Target, DUF1971 domain-containing protein: MFLDPAQLPTLPANVSAYRRTPSFDEGSVPAGLLRAHDTKAGVWGRIVVESGALIYTILEPQAQRWRLEPGVDGVIEPEVRHEVRPEGAVRFFVEFLRA

Starting antibody Fv (numbered sequentially along each chain, with the prefixes H: and L: distinguishing its residues from the target's): VH: QVQLVQSGAEVKKPGSSVKVSCKASGGTLIYLVISWVRQAPGQGLEWMGWIEPLFGNTNYAQKFQGRVIITADESSNTAYMELNSLKSEDTAVYYCAKLEVILDRVPGGSGVAVFDIWGQGTMVTVSS VL: DIVLTQTPLSLPVSLGDQASISCRSSQSLTSSNGNAYLHWYLQKPGQSPKLLIYKASDRASGVPDRFSGSGSGTDFTLKISRVEAEDLGVYFCSQSLNEDYFTFGAGTKLELK

In silico complex, binder last:
Amino acid sequence: MFLDPAQLPTLPANVSAYRRTPSFDEGSVPAGLLRAHDTKAGVWGRIVVESGALIYTILEPQAQRWRLEPGVDGVIEPEVRHEVRPEGAVRFFVEFLRA
Amino acid sequence: QVQLVQSGAEVKKPGSSVKVSCKASGGTLIYLVISWVRQAPGQGLEWMGWIEPLFGNTNYAQKFQGRVIITADESSNTAYMELNSLKSEDTAVYYCAKLEVILDRVPGGSGVAVFDIWGQGTMVTVSS
Amino acid sequence: DIVLTQTPLSLPVSLGDQASISCRSSQSLTSSNGNAYLHWYLQKPGQSPKLLIYKASDRASGVPDRFSGSGSGTDFTLKISRVEAEDLGVYFCSQSLNEDYFTFGAGTKLELK
């Protein structure tokens, strides 16, 4: 079952974006996002859904899942294993942030 | 559609190193996951490792840990595999291959990883 | 490591024959979601491998329906209903159960008698 958006991680006030991906759709999601993966120390991510929905899972210690949609951004914490899955048609992008 | 074009054949002496390139066209390398797979003459396929440049992650097969370095260069749209301390048993054709995740059609369904696009291969011969 | 054992290693055929190739895994490749993490590649003479079948039974794009895959758990089979000349080459099974390690069978050479 999906967790309440209020339980999503939040970005620290002291990070700023340094890279934004192009928008992806359900057929162009990078393989790295579809596999369990993490970011380097100090690197945050913001998942922004433009249309449709994306299932965002933090894998450890116990799987936590959110349905991301326009207005509900995902937050990738540094070194946290996660993955995404489209829920049908979707468009989204990822921003990478650091201090 | 993505294409992977590799550097040319190499002849090397034992103890040296080789660096094979894999240039992507029809796609942006930083958004791909690139694996390296080798095939000794008359033998099967052996996975060596992969790189996912967007996140800066690499993963190496245990057999090659410490001898292989896989890198990517965004500006040239090229991945590289460097194999150090070469031995005669390292004589093989080296392939780069794009790792793809094919998803189930069910929402939230799982995916399977496959190698859907392969480079043409690079023969590396190690002989004294 | 997950070991994949292919039989036979060499399969002589006449054109038009049915061919059957076996792949046996040292561990189950079927997860609780029902997916089989077993795939087949064809390497034609002088070429790179190409994906043929994924998830045990799903044909990759452009693969003719004379190719069929089946199996679950540890035992998998690739069948070619009527061998054509372009089908000659070496068939490899491969597993992707754990994203950290990928392994391949030793290959089955499909060749003319």

All structures here are modeled, so every effect on binding is a prediction rather than a measurement.

## H:Y31T/H:S110N

In the starting design, H:Y31 of CDR-H1 lies against T21, P22 and F24, while H:S110 of CDR-H3 grazes R85. Should H:Y31T/H:S110N be made, recognition of the target is predicted to deteriorate. Threonine keeps F24 and reaches P30 but loses T21 and P22, and asparagine remains peripheral. The tyrosine ring probably covers this target loop better.

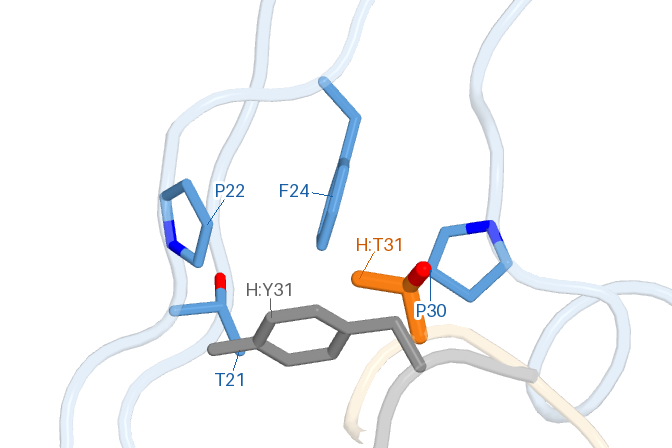
H:Y31T near T21, P22, F24 and P30, with the old side chain gray, the new one orange and target residues blue. The close-ups each come from a single predicted structure, whose polar contacts are dashed; a bond that most other predictions lack is treated as absent in the text.

## H:Y31V/H:G56P

This mutant replaces the same tyrosine along with H:G56 of CDR-H2, whose backbone hydrogen-bonds to K40. The predicted outcome is a loss of affinity. Valine, like threonine, gives up T21 and P22. Proline rests against K40 without the hydrogen bond, and its neighbors lose contacts with D38 and T39, suggesting that its rigid ring distorts CDR-H2.

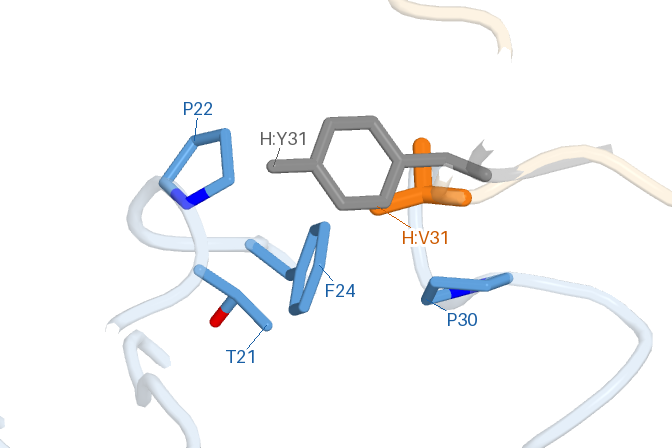
H:Y31V with target residues T21, P22, F24 and P30.

## H:W50M/H:G56E

In CDR-H2, H:W50 lies against R35 and H:G56 bonds to K40. In the H:W50M/H:G56E mutant, modeled binding is stronger than in the starting design, and both mutations are carried forward in the running best. Methionine retains the R35 contact. Glutamate leans on K40, hydrogen-bonds to Y18 and forms a salt bridge with R98, while H:F55 gains a backbone bond to K40. Placing an acid beside these basic residues plausibly helps, although neither mutation is tested alone.

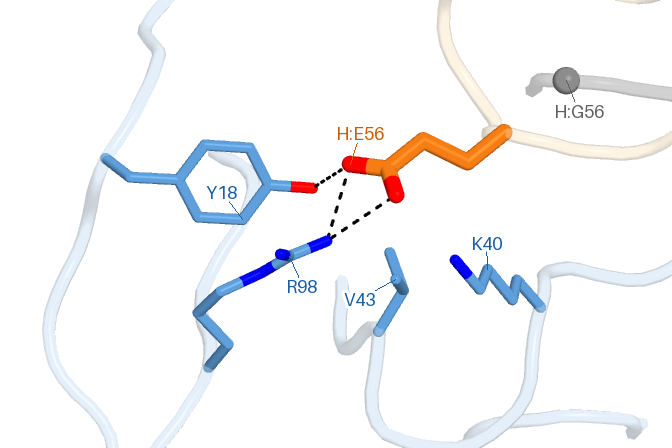
H:G56E with target residues Y18, K40, V43 and R98.

## H:V101W/H:S110E

H:V101 of CDR-H3 sits against the helical residues A31 and L34, and H:S110 skims R85. With H:V101W/H:S110E, recognition is expected to deteriorate sharply. The complex cannot be modeled reliably, so the new contacts are unknown. Tryptophan may be too bulky to fit beside the helix.

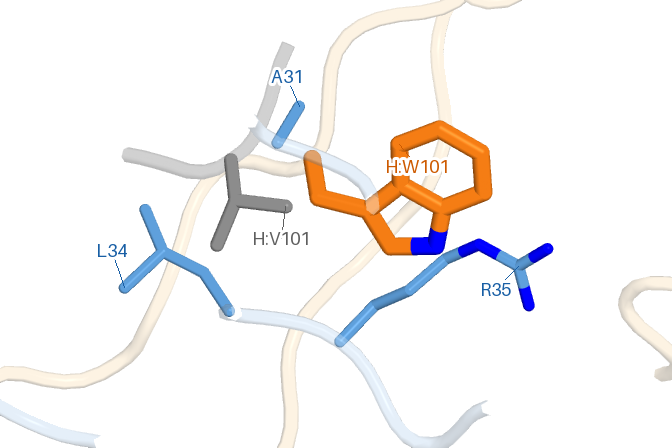
H:V101W with target residues A31, L34 and R35.

## H:G108W/H:S110W

Two tryptophans replace H:G108, which shares a backbone hydrogen bond with P86, and H:S110, at the edge of R85. The prediction is essentially no change in affinity, and neither mutation is kept. H:W110 meets E83, but H:W108 finds no stable partner, and contacts elsewhere with A31, G32 and R35 lapse. Gains and losses may cancel.

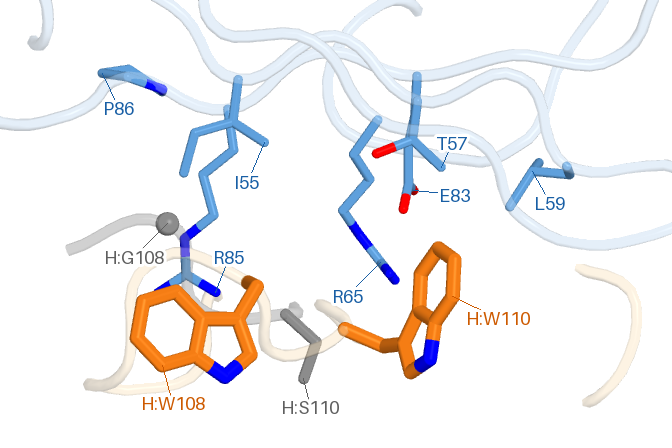
H:G108W/H:S110W with target residues including I55, R65, E83, R85 and P86.

## H:Y31K/H:L54F

In the running best, H:Y31 covers P22 and F24, and H:L54 of CDR-H2 touches T21 and F96. In the H:Y31K/H:L54F mutant, computed binding is much weaker. Lysine loses P22. Phenylalanine reaches further, adding F24, P30, L33 and V94, yet the H:E56–R98 salt bridge and the H:F55–K40 backbone bond disappear. The larger ring may gain its contacts by displacing the rest of the loop.

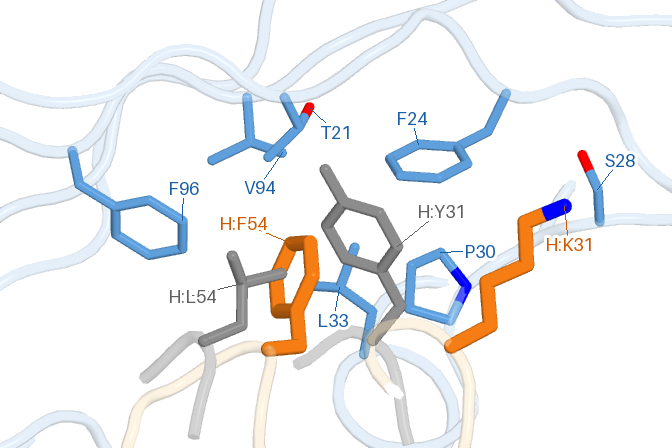
H:Y31K/H:L54F with target residues including T21, F24, P30, L33, V94 and F96.

## H:L54R/H:G109S

H:L54 contacts T21 and F96, and the backbone of H:G109 in CDR-H3 bonds to R85. Should H:L54R/H:G109S be introduced, predicted recognition deteriorates severely. No dependable binding arrangement emerges. Arginine would bring a long, positive side chain to a largely nonpolar patch near R19, and serine might restrict a backbone shape that glycine allows.

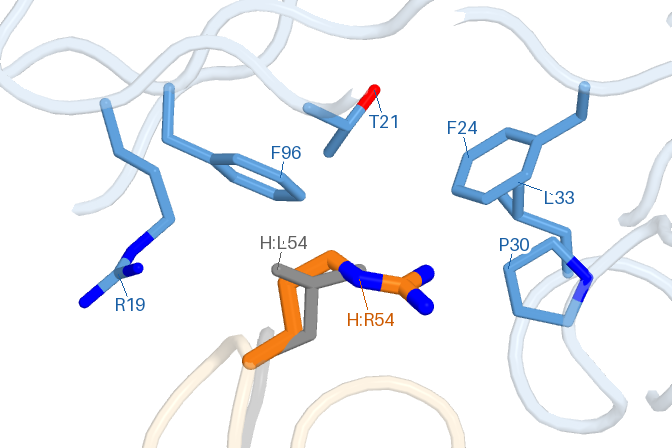
H:L54R laid onto the earlier design's pose, with target residues R19, T21, F24, P30, L33 and F96.

## H:L54S/H:P107I

This mutant shortens H:L54, the partner of T21 and F96, and replaces H:P107 of CDR-H3, which brushes P86 and G88. A loss of affinity is predicted. H:S54 bonds to R19 through its backbone but abandons both leucine contacts, and H:I107 has no lasting contact. Serine is probably too small and polar to fill the space.

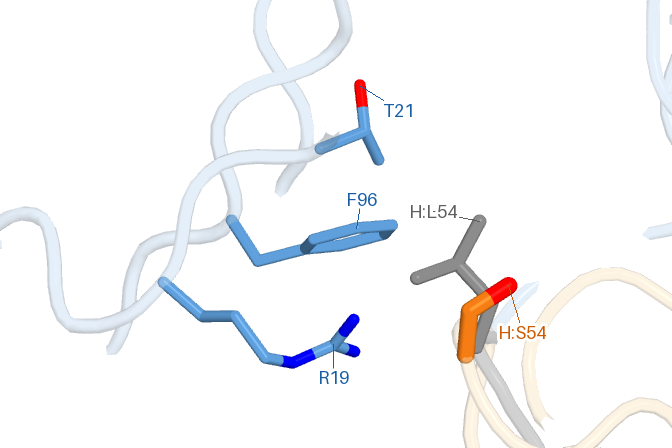
H:L54S with target residues R19, T21 and F96.

## H:V101Y/L:E99F

H:V101 rests on A31 and L34, while L:E99 of CDR-L3 hydrogen-bonds to R35 and A36, close to the similarly charged E83. In the H:V101Y/L:E99F mutant, modeled binding is far weaker than in the running best. The antibody cannot be placed with confidence. An aromatic ring at H:101 may again crowd the helix, although removing the light-chain glutamate could also matter.

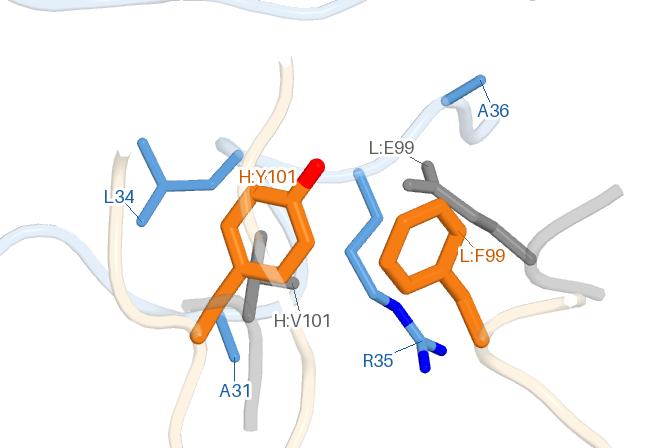
H:V101Y/L:E99F with target residues A31, L34, R35 and A36.

## H:E52K/H:F55E

In CDR-H2, H:E52 forms a salt bridge with R35 and touches H37, and H:F55 nestles among G32, L33, H37, T39 and F96. With H:E52K/H:F55E, recognition is expected to worsen. Lysine hydrogen-bonds to H37 but forfeits the salt bridge, and H:E55 keeps only T39. Both the charge reversal and the lost hydrophobic packing are likely costs.

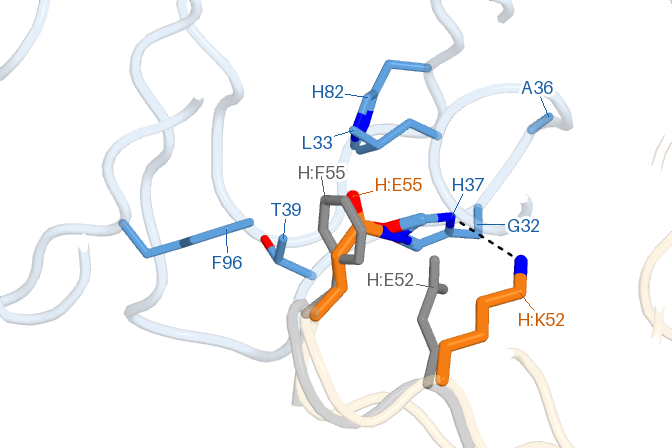
H:E52K/H:F55E with target residues including G32, L33, H37, T39 and F96.

## H:F55W/H:G111S

Here a larger ring replaces H:F55 in the pocket around L33, H37 and F96, and serine replaces H:G111 of CDR-H3, which scarcely reaches R85. The predicted result is lower affinity. Tryptophan adds A36, I76 and H82 and hydrogen-bonds to G32, but loses H37 and the backbone bond to K40. Serine has no stable contact. The pocket appears to hold tryptophan only in a shifted position.

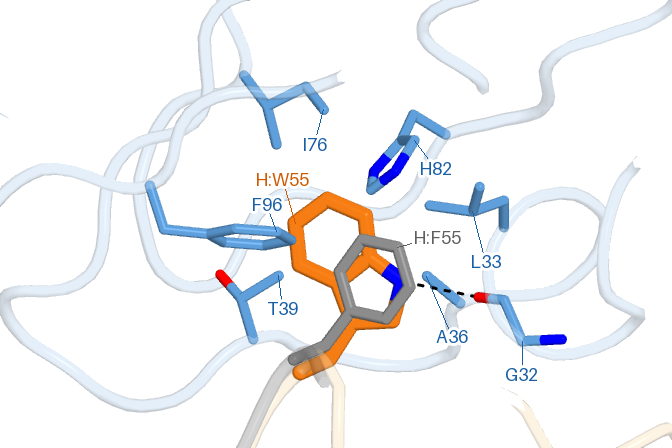
H:F55W with target residues G32, L33, A36, T39, I76, H82 and F96.

## H:L103F/H:G109K

In CDR-H3, H:L103 lies against L34 and R85, and H:G109 bonds to R85 through its backbone. In the H:L103F/H:G109K mutant, computed binding is weaker than in the running best. Both positions keep their contacts, so these do not explain the result. The cost may be indirect, since the H:E56–R98, H:F55–K40 and H:V101–A31 interactions are lost.

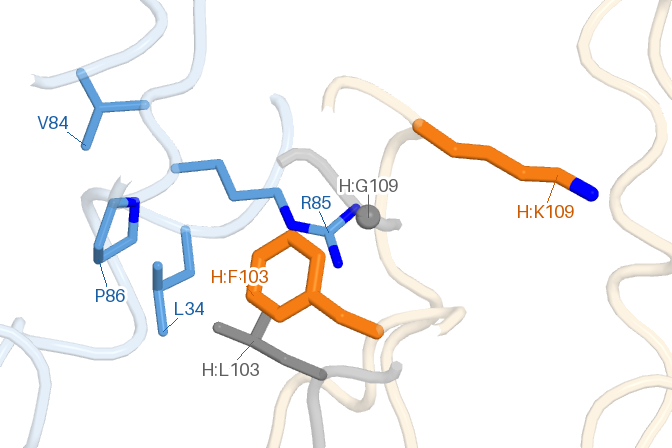
H:L103F/H:G109K with target residues L34, V84, R85 and P86.

## H:L54W/H:G111V

Both mutations add bulk, at H:L54 against T21 and F96 and at H:G111 on the fringe of R85. Should they be made, recognition is predicted to deteriorate greatly. Modeling yields no trustworthy complex to inspect, but crowding at H:54 would agree with the phenylalanine and arginine mutants.

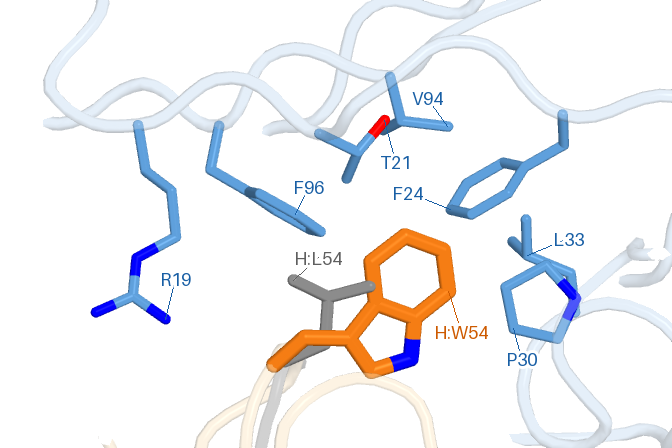
H:L54W with target residues including T21, F24, L33 and F96.

## H:L54F/H:E100Q

Phenylalanine again replaces H:L54 beside T21 and F96, now with a mutation at H:E100, a CDR-H3 residue without a stable target contact. The predicted outcome is a large loss of affinity. H:F54 keeps both leucine partners and H:Q100 stays unengaged, but the H:E56–R98 and H:F55–K40 bonds break again. Their loss in both H:L54F mutants points toward the ring, without excluding a structural role for H:E100.

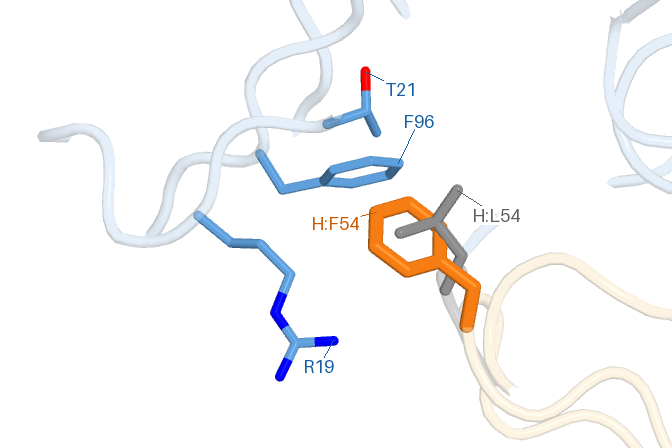
H:L54F with target residues R19, T21 and F96.

## H:L54D/H:L99I

Two leucines change: H:L54, on T21 and F96, and H:L99 of CDR-H3, in marginal contact with A31 and R35. In this mutant, modeled binding is weaker than in the running best. Aspartate forms a salt bridge with R19 and keeps F96 but loses T21, while isoleucine only grazes A31. The H:Y31–F24 and H:F55–K40 interactions also go. The new charge pair apparently cannot replace the nonpolar fit of leucine.

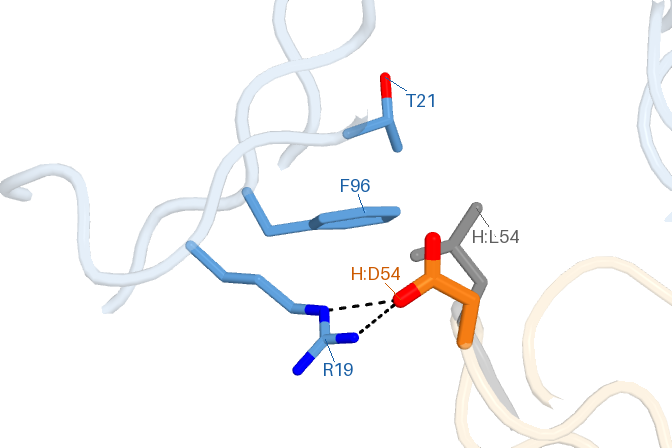
H:L54D with target residues R19, T21 and F96.

## H:N57K/H:G108F

H:N57 of CDR-H2 hydrogen-bonds to D38, and H:G108 makes a backbone bond with P86. With H:N57K/H:G108F, recognition is predicted to improve, and both mutations are kept. Lysine forms a salt bridge with D38. Phenylalanine settles against F2, I55 and R65, and the backbones of H:D104 and H:V106 gain bonds to R85. Charge pairing, added packing or both may be responsible. Bulk alone seems insufficient at H:108, where tryptophan finds no stable partner.

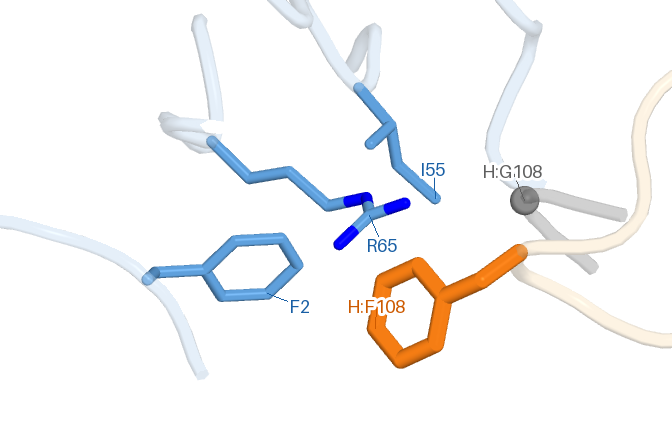
H:G108F with target residues F2, I55 and R65, the old binder laid onto the new pose.

## What the target favors

The best design carries H:W50M/H:G56E/H:N57K/H:G108F. Its predicted binding is far better than that of the starting design, with moderate confidence in the modeled interface.

Final sequence: VH: QVQLVQSGAEVKKPGSSVKVSCKASGGTLIYLVISWVRQAPGQGLEWMGMIEPLFEKTNYAQKFQGRVIITADESSNTAYMELNSLKSEDTAVYYCAKLEVILDRVPFGSGVAVFDIWGQGTMVTVSS VL: DIVLTQTPLSLPVSLGDQASISCRSSQSLTSSNGNAYLHWYLQKPGQSPKLLIYKASDRASGVPDRFSGSGSGTDFTLKISRVEAEDLGVYFCSQSLNEDYFTFGAGTKLELK

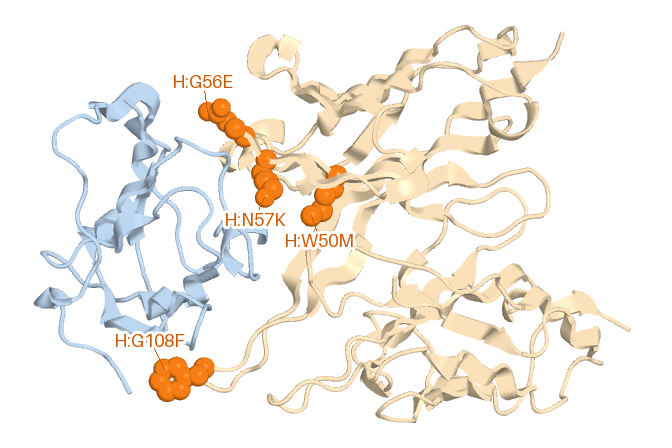
The final complex, with the target pale blue, the binder pale orange and side chains that differ from the start as orange spheres.

Because all mutations come in pairs, preferences at single positions are inferences. The predictions favor a closely fitted hydrophobic center: tyrosine at H:31 over P22 and F24, leucine at H:54 and phenylalanine at H:55 around F96, and modest aliphatic side chains at H:101 and H:103 against the helix. Phenylalanine at H:108 extends the packing to F2, I55 and R65.

Around this center, they favor complementary charges, with acids at H:52, H:56 and framework position H:74 facing R35, R98 and R19 respectively, and lysine at H:57 facing D38. L:E99 holds R35 and A36, and the CDR-H3 backbone holds R85. They disfavor larger rings at H:55, aromatics at H:101, smaller residues at H:31, and bulky or polar replacements at H:54. Extra contacts are not expected to pay when they cost the CDR-H2 bonds to K40 and R98.